The target is a MerR-family DNA-binding transcriptional regulator from Psychromicrobium, or possibly one domain of it. The site is a mostly helical surface with aromatic and greasy side chains set among charged ones.

Target sequence: MSTGIQPNSAAAAGPRTLSISDVSATTGLSQDTLRWYEREGMFPQIARGGDRRRKYDETDLARIMMLVKLRRTGMSVHDMQRFVQLLAGGRETHQERMTLLLEHRIKVLAQLKQVQDDLETVDLKISHYETLIALDQDCLDPTESKES

The starting design is a 63-residue minibinder: DDELLEIYFLVMMEFFDQGGGSGDDDDSEEQDDRILDFAYRTLRRRYPPSTVAAVMAYIRRRR

Predicted complex (target, then binder):
């Protein structure tokens, strides 16, 4: 349902471009980082205007925002660079991009399990102290001093 | 390898976050010297000398 409409509805008054300063404010990345990520293949290459300044369109910004989020999930630099290379292929690489993300999903699920296990550990310790407080006992837990 | 690439990205992110870059598309030899000095000082505090040497070589190859 989003085919063919996005540029017009997003642009409202014709083609709109953003400066690197605008993208920096939106992403929270420094301008130096934005330039360096583009150079290193972490972001797609950005078109330059007649003044030789980068001109980001709505598609560029959406892609950069998505790539920032992907990096935050722990995707490796190598996989990020591969994903960016695939973006240039358009719909012809959709399947390959999905496969890369499915592989990364396995890693993200492992992170989720680790966090869930950590929470269980914290909850058990909280329960232990709730019991001590209810019994008005001092620290008699044998695991506090010797079992770590 | 992927571990060295991750360390490279970490140190370069710190360099740029501290305002070490000198502006739009600056790739002067002076900036390269600032990058190498910053990277060495930062890495030597955190990593063994063999890792520092490997990452510094990686930085030089990419500059």
């Amino acid at each position: 349902m989003s085919t063919g409409i996005q540029p017009n509805s997003a642009a409202a008054a014709g083609p709109r471009t953003l400066s690197i300063s605008d993208v920096s404010a939106t992403t929270g990345l420094s301008q130096d980082t934005l330039r360096w990520y583009e150079r290193e293949g972490m972001f797609p290459q950005i078109a330059r205007g007649g003044d030789r300044r980068r001109k980001y369109d709505e598609t560029d910004l959406a892609r950069i925002m998505m790539l920032v989020k992907l990096r935050r999930t722990g995707m490796s630099v190598h996989d990020m660079q591969r994903f960016v290379q695939l973006l240039a292929g358009g719909r012809e690489t959709h399947q390959e991009r999905m496969t890369l993300l499915l592989e990364h999903r396995i890693k993200v699920l492992a992170q989720l399990k680790q966090v869930q296990d950590d929470l269980e550990t914290v909850d058990l310790k909280i329960s232990h102290y709730e019991t001590l407080i209810a019994l008005d006992q001092d620290c008699l837990d044998p695991t506090e001093s010797k079992e770590s | 390898d992927d571990e060295l690439l991750e360390i490279y990205f970490l140190v370069m992110m710190e360099f740029f976050d501290q305002g070490g870059g000198s502006g739009d598309d600056d790739d002067s030899e002076e900036q390269d010297d600032r990058i190498l000095d910053f990277a060495y000082r930062t890495l030597r505090r955190r990593y063994p000398p063999s890792t520092v040497a490997a990452v510094m070589a990686y930085i030089r190859r990419r500059r």

Every structure and binding verdict here is computed, not measured. Each variant mutates the best binder so far, called the template, and is compared with it. Initially, the binder's first helix lies across the target's Trp36, Tyr37 and Val77, with further contacts from a loop and the third helix.

## Asp2 to glutamate

Q: Can p.Asp2Glu be regarded as beneficial for engaging the target?

A: No, it is predicted to be inconsequential. At the start of the first helix, Asp2 grazes target His78. The longer glutamate packs against it and forms a hydrogen bond, without evident benefit.

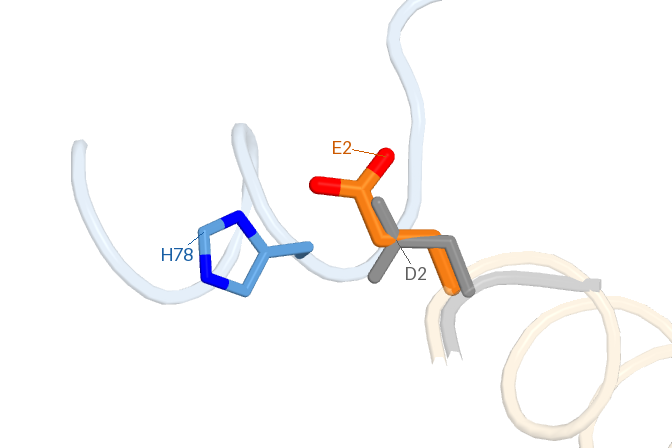
p.Asp2Glu beside target His78, with the old side chain gray, the new one orange and target residues blue. Each close-up shows one of several predicted models, with close polar atoms joined by dashes; the discussion ignores those that don't recur across predictions.

## Glu6 to asparagine

Q: Is p.Glu6Asn likely to improve, impair or maintain binding?

A: It likely impairs it. First-helix Glu6 forms a salt bridge with target Arg71, packs against Val77 and hydrogen-bonds to its backbone. Neutral asparagine only brushes Val77, and the missing backbone bond may contribute to the setback.

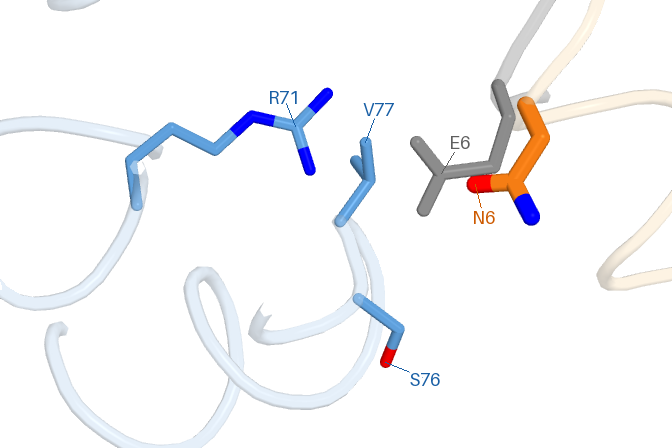
p.Glu6Asn with target Arg71, Ser76 and Val77.

## Leu5 to methionine

Q: Does p.Leu5Met outperform the template at binding?

A: No, they are predicted to perform alike. Both hydrophobic side chains reach from the first helix to rest on target Val77.

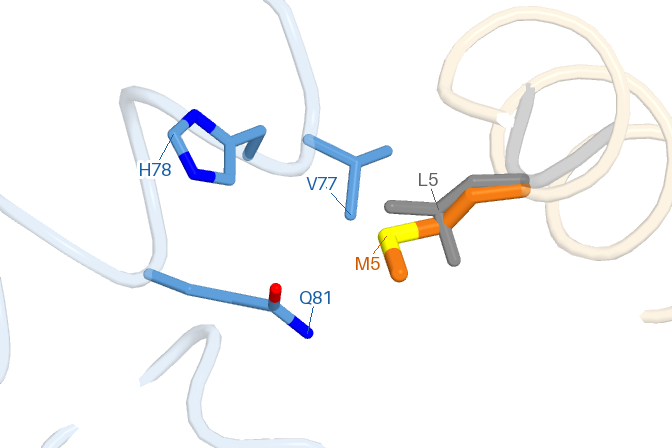
p.Leu5Met with target Val77, His78 and Gln81.

## Asp25 to valine

Q: Does p.Asp25Val benefit target engagement?

A: No, it is modelled as neutral. Valine gives up this loop residue's salt bridges to target Arg48 and Arg54, suggesting that they contribute little.

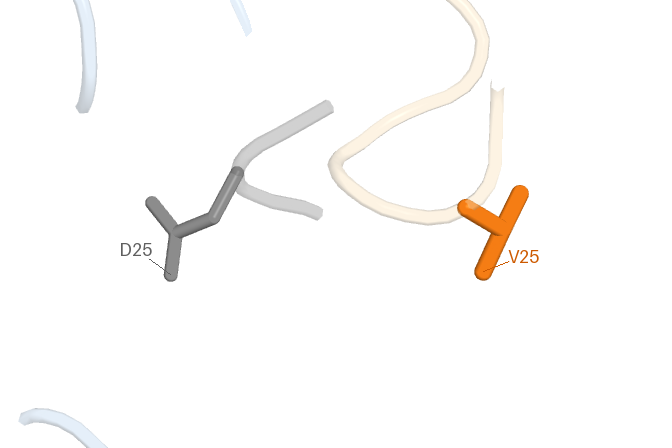
p.Asp25Val, with the old binder laid onto the new pose.

## Tyr8 to valine

Q: Should p.Tyr8Val improve, impair or maintain binding?

A: It likely maintains it. First-helix Tyr8 packs against target Trp36 and Glu40, hydrogen-bonding to the latter. Valine merely skims Trp36, so the ring and hydroxyl seem dispensable.

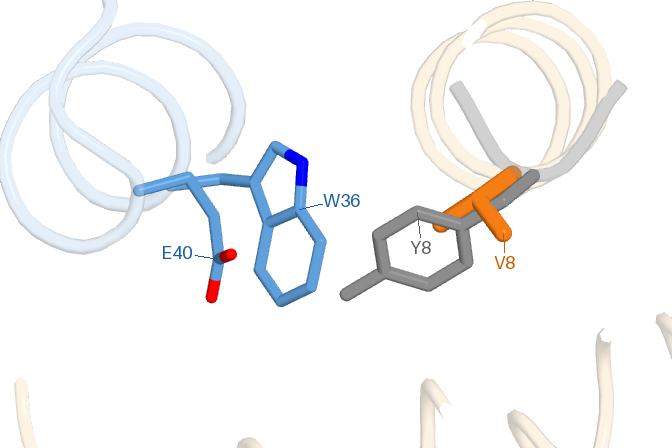
p.Tyr8Val with target Trp36 and Glu40.

## Val55 to alanine

Q: Does p.Val55Ala bind better than the template?

A: Yes, it is predicted to, and it becomes the template. Neither side chain at this third-helix position steadily touches the target, and binder Tyr8 loses its hydrogen bond to target Glu40. The contacts don't explain the gain.

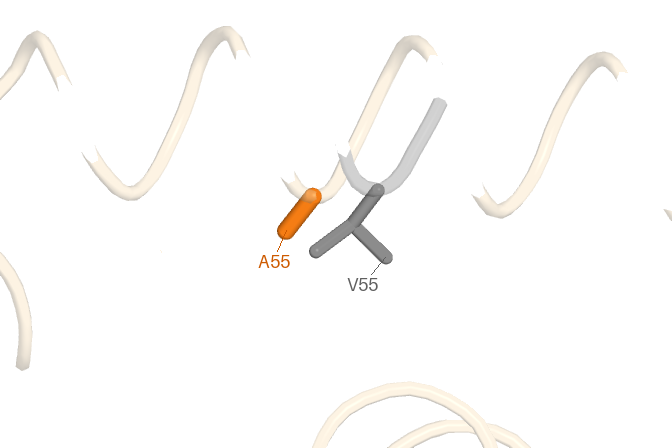
p.Val55Ala, with no target residue close enough to draw.

## Asp2 to glutamate, with Ala55

Q: Is p.Asp2Glu beneficial on this template?

A: No, its predicted effect is negligible. Glutamate again firms up a glancing contact with target His78, now without the hydrogen bond, while binder Glu6 picks up target Ser76.

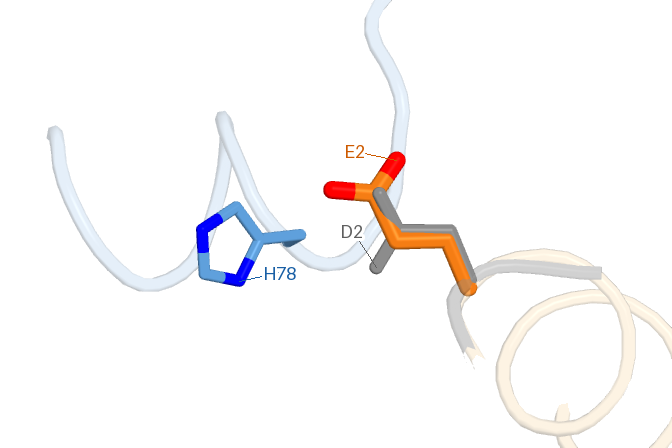
p.Asp2Glu beside target His78.

## Leu5 to glutamate

Q: Would p.Leu5Glu improve, impair or maintain binding?

A: It likely maintains it. Leu5 now touches target Val77 and His78, and glutamate keeps only Val77. Binder Glu6 also loses its Val77 packing, and binder Gly23 a backbone bond to target Asp32. Tolerance of a charge suggests that position 5 is partly exposed.

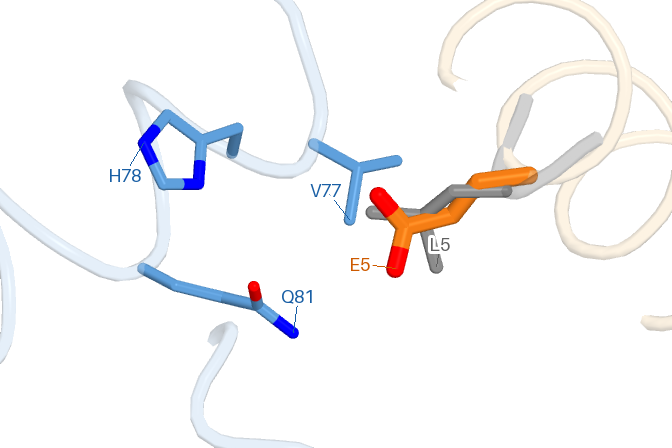
p.Leu5Glu with target Val77, His78 and Gln81.

## Asp24 to tyrosine

Q: Does p.Asp24Tyr outperform the template?

A: No, their predicted binding is similar. Either loop residue hardly reaches target Asp32 and Arg35, so the ring adds no real packing. Binder Asp25 loses its salt bridge to target Arg48 without apparent cost.

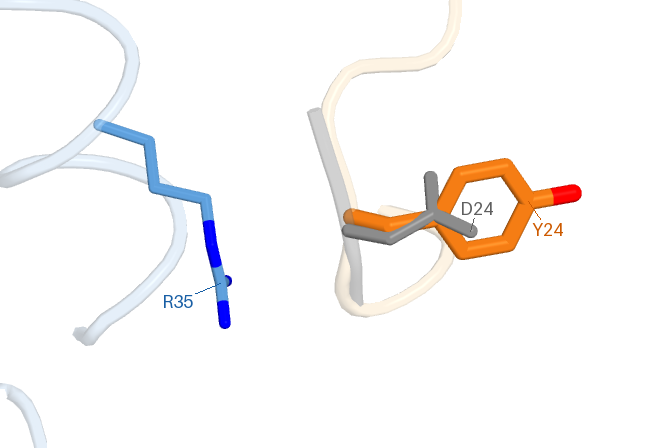
p.Asp24Tyr near target Arg35.

## Phe16 to alanine

Q: Can p.Phe16Ala be considered beneficial?

A: No, it is predicted to be severely detrimental. First-helix Phe16 lies against target Asp32 and Trp36. With only a methyl group there, the binder has no reliable placement, suggesting that the ring is an anchor.

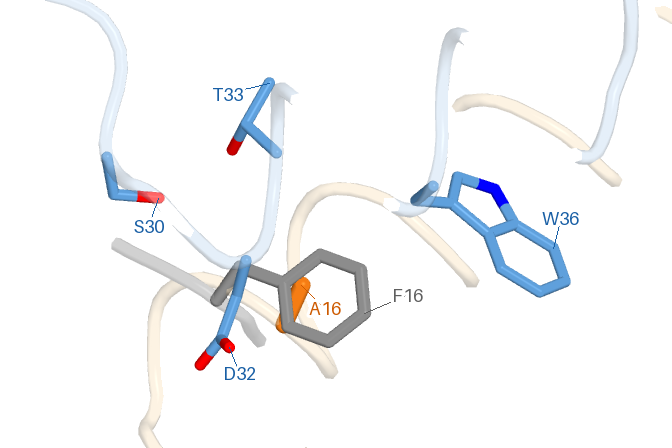
p.Phe16Ala with target Ser30, Asp32, Thr33 and Trp36.

## Histidine at 9, glutamate at 62

Q: Do p.Phe9His and p.Arg62Glu together improve, impair or maintain binding?

A: They likely impair it. First-helix Phe9 nestles among target Trp36, Tyr37, Glu40, Met42 and Val77; the smaller, polar histidine loses both aromatic partners. In the third helix, reversing Arg62's charge removes its salt bridge to target Glu40. Several contacts elsewhere also go, and either mutation could be responsible.

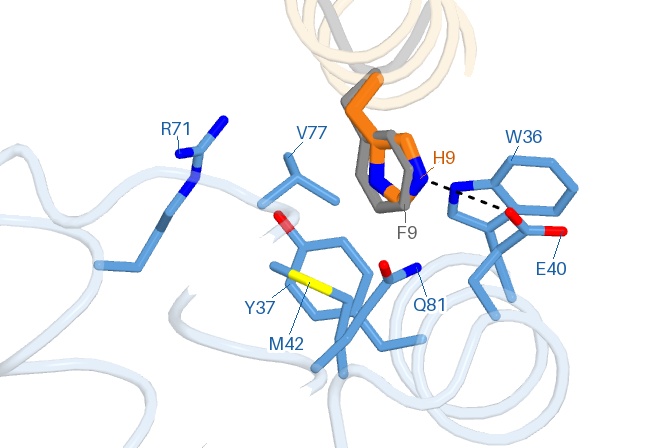
p.Phe9His with target Trp36, Tyr37, Glu40, Met42 and Val77.

## Serine at 9, asparagine at 62

Q: Does p.Phe9Ser with p.Arg62Asn outperform the template?

A: No, it is predicted to fall far behind, with no trustworthy pose. Serine presumably cannot fill Phe9's hydrophobic niche, and asparagine lacks the charge to pair with target Glu40. Their effects cannot be separated.

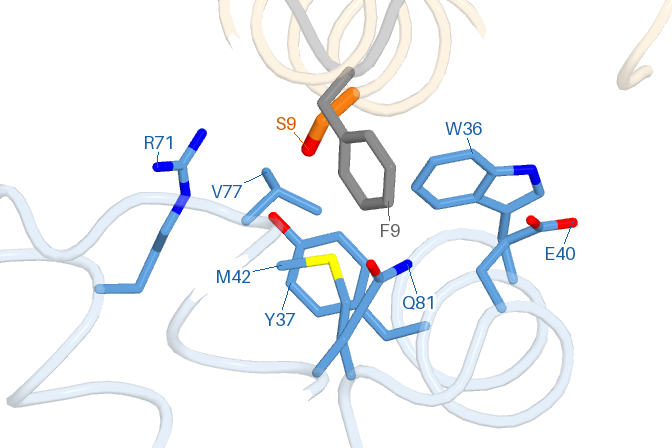
p.Phe9Ser with target Trp36, Tyr37, Glu40, Met42 and Val77.

## Aspartate at 6, glutamine at 13

Q: Are p.Glu6Asp and p.Met13Gln beneficial together?

A: Yes, predicted binding improves, and both enter the template. Asp6 gives up the salt bridge to target Arg71 and shifts its packing from Val77 to Ser76 but, unlike asparagine, keeps the bond to Val77's backbone. Further along the helix, Met13 packs against target Thr33 and Tyr37; glutamine keeps Thr33 and hydrogen-bonds to Tyr37. Binder Asp25's salt bridges disappear. Well-placed polar groups may explain the gain, though neither mutation can be credited alone.

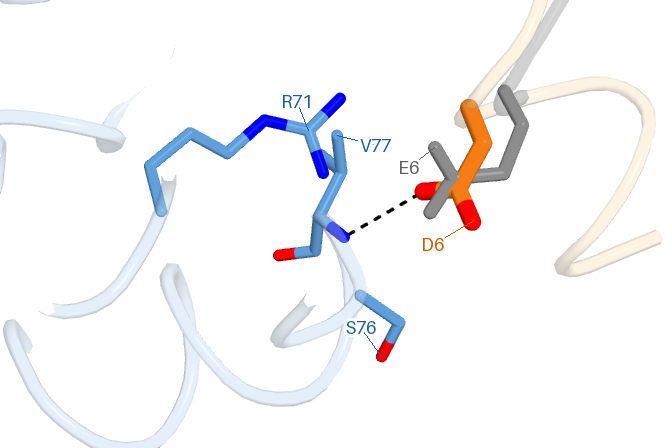
p.Glu6Asp with target Arg71, Ser76 and Val77.

## Methionine at 9, glutamine at 16

Q: Should p.Phe9Met with p.Phe16Gln improve, impair or maintain binding?

A: The pair likely impairs it severely, and no convincing complex emerges. Both rings that packed against target Trp36 are gone, and flexible chains probably cannot replace their broad, flat surfaces. Each mutation's share is unknown.

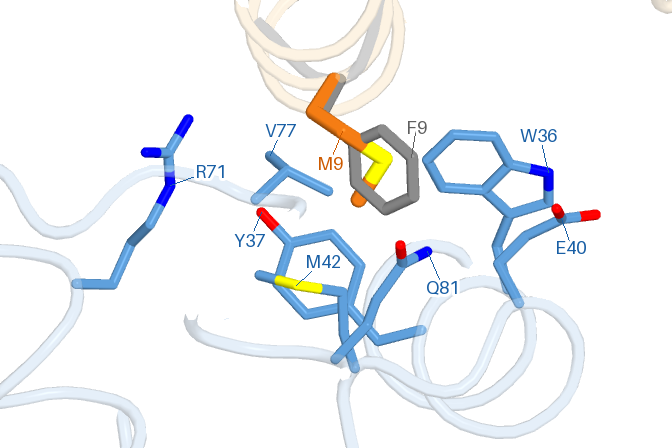
p.Phe9Met laid onto the earlier design's pose, with target Trp36, Tyr37, Met42 and Val77.

## Met12 to tryptophan

Q: Does p.Met12Trp outperform the template?

A: No, its predicted binding is far worse. Both side chains pack from the first helix against target Trp36, so the contacts offer no explanation. The rigid indole may simply be too bulky here.

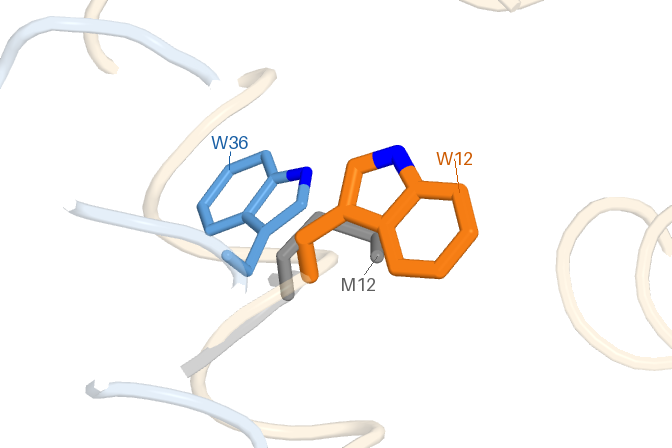
p.Met12Trp beside target Trp36.

## Leu5 to methionine, with Asp6 and Gln13

Q: Is p.Leu5Met beneficial in this setting?

A: No, it makes little predicted difference. Methionine keeps leucine's contact with target Val77 and drops His78, again suggesting a forgiving position.

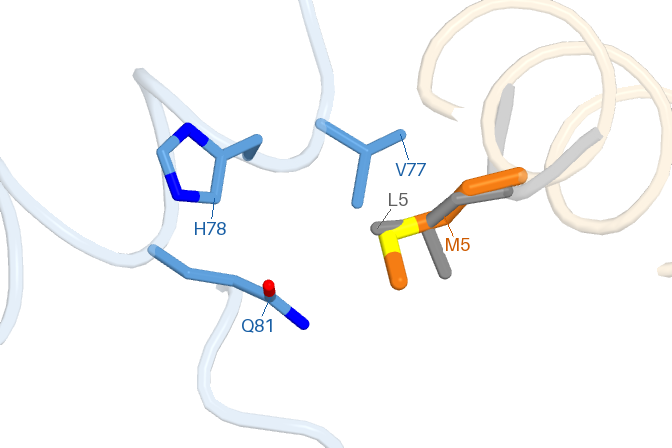
p.Leu5Met with target Val77, His78 and Gln81.

## Tryptophan at 13, tyrosine at 16

Q: Would p.Gln13Trp with p.Phe16Tyr improve, impair or maintain binding?

A: The pair likely impairs it. Trp13 packs against target Leu29, Thr33 and Tyr37 but forfeits glutamine's hydrogen bond. Tyr16 keeps target Asp32 and Trp36 and loses Thr33. Binder Asp26 gains a salt bridge to target Arg39, yet crowding or the lost bond may outweigh it.

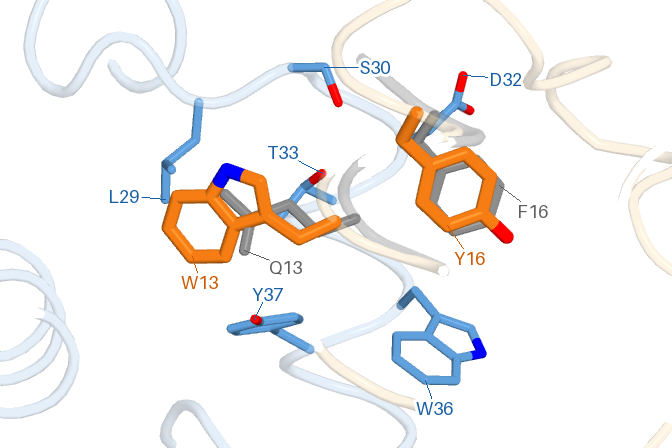
p.Gln13Trp and p.Phe16Tyr with target Leu29, Asp32, Thr33, Trp36 and Tyr37.

## Gly23 to alanine

Q: Does p.Gly23Ala outperform the template?

A: Yes, it is predicted to, and it is carried forward. Gly23 has no steady target contact in this template. Alanine packs against target Asp32 and Trp36, and its backbone hydrogen-bonds to Asp32 and Arg39. Binder Asp17 also gains hydrogen bonds to target Ser30 and Thr33. Being less flexible than glycine, alanine may help settle the loop.

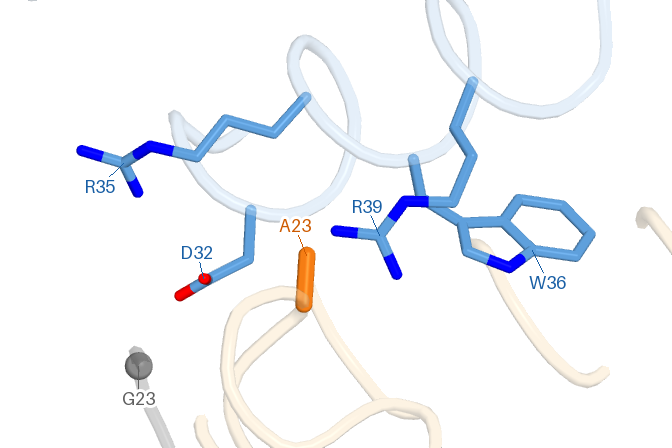
p.Gly23Ala with target Asp32, Arg35, Trp36 and Arg39, the old binder laid onto the new pose.

## What this target wants

The best design combines p.Glu6Asp, p.Met13Gln, p.Gly23Ala and p.Val55Ala. Its interface is confidently modelled, and its predicted binding is far better than the starting design's.

Final sequence: DDELLDIYFLVMQEFFDQGGGSADDDDSEEQDDRILDFAYRTLRRRYPPSTVAAAMAYIRRRR

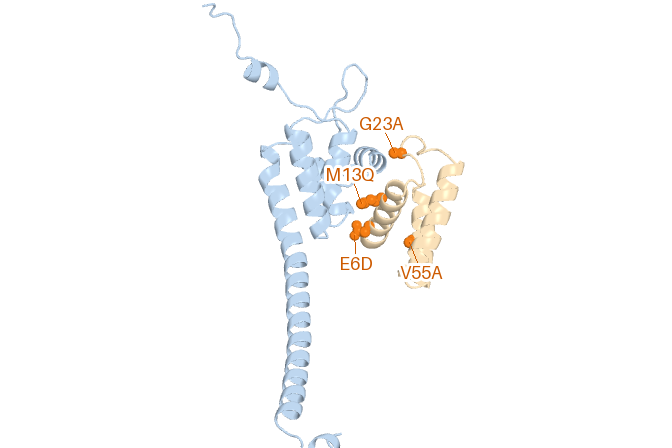
The final complex, with the target pale blue, the binder pale orange and side chains that differ from the start as orange spheres.

The predictions favor a hydrophobic center around target Trp36, built from binder Phe9, Met12 and Phe16. The evidence is direct for positions 12 and 16, while Phe9 changes only alongside other mutations, as does Arg62, the partner of target Glu40.

Around that center, they favor an acid at 6 that bonds to the target's Val77 backbone, with aspartate there paired with glutamine at 13, which bonds to target Tyr37. Alanine is preferred at loop position 23 and, for unclear reasons, at 55. Binder positions 2, 5, 8, 24 and 25 tolerate the substitutions tried, so extra contacts there seem to offer little.

The modelled results argue against stripping the rings from 9 and 16, placing asparagine at 6 or tryptophan at 12, and enlarging 13 and 16 together.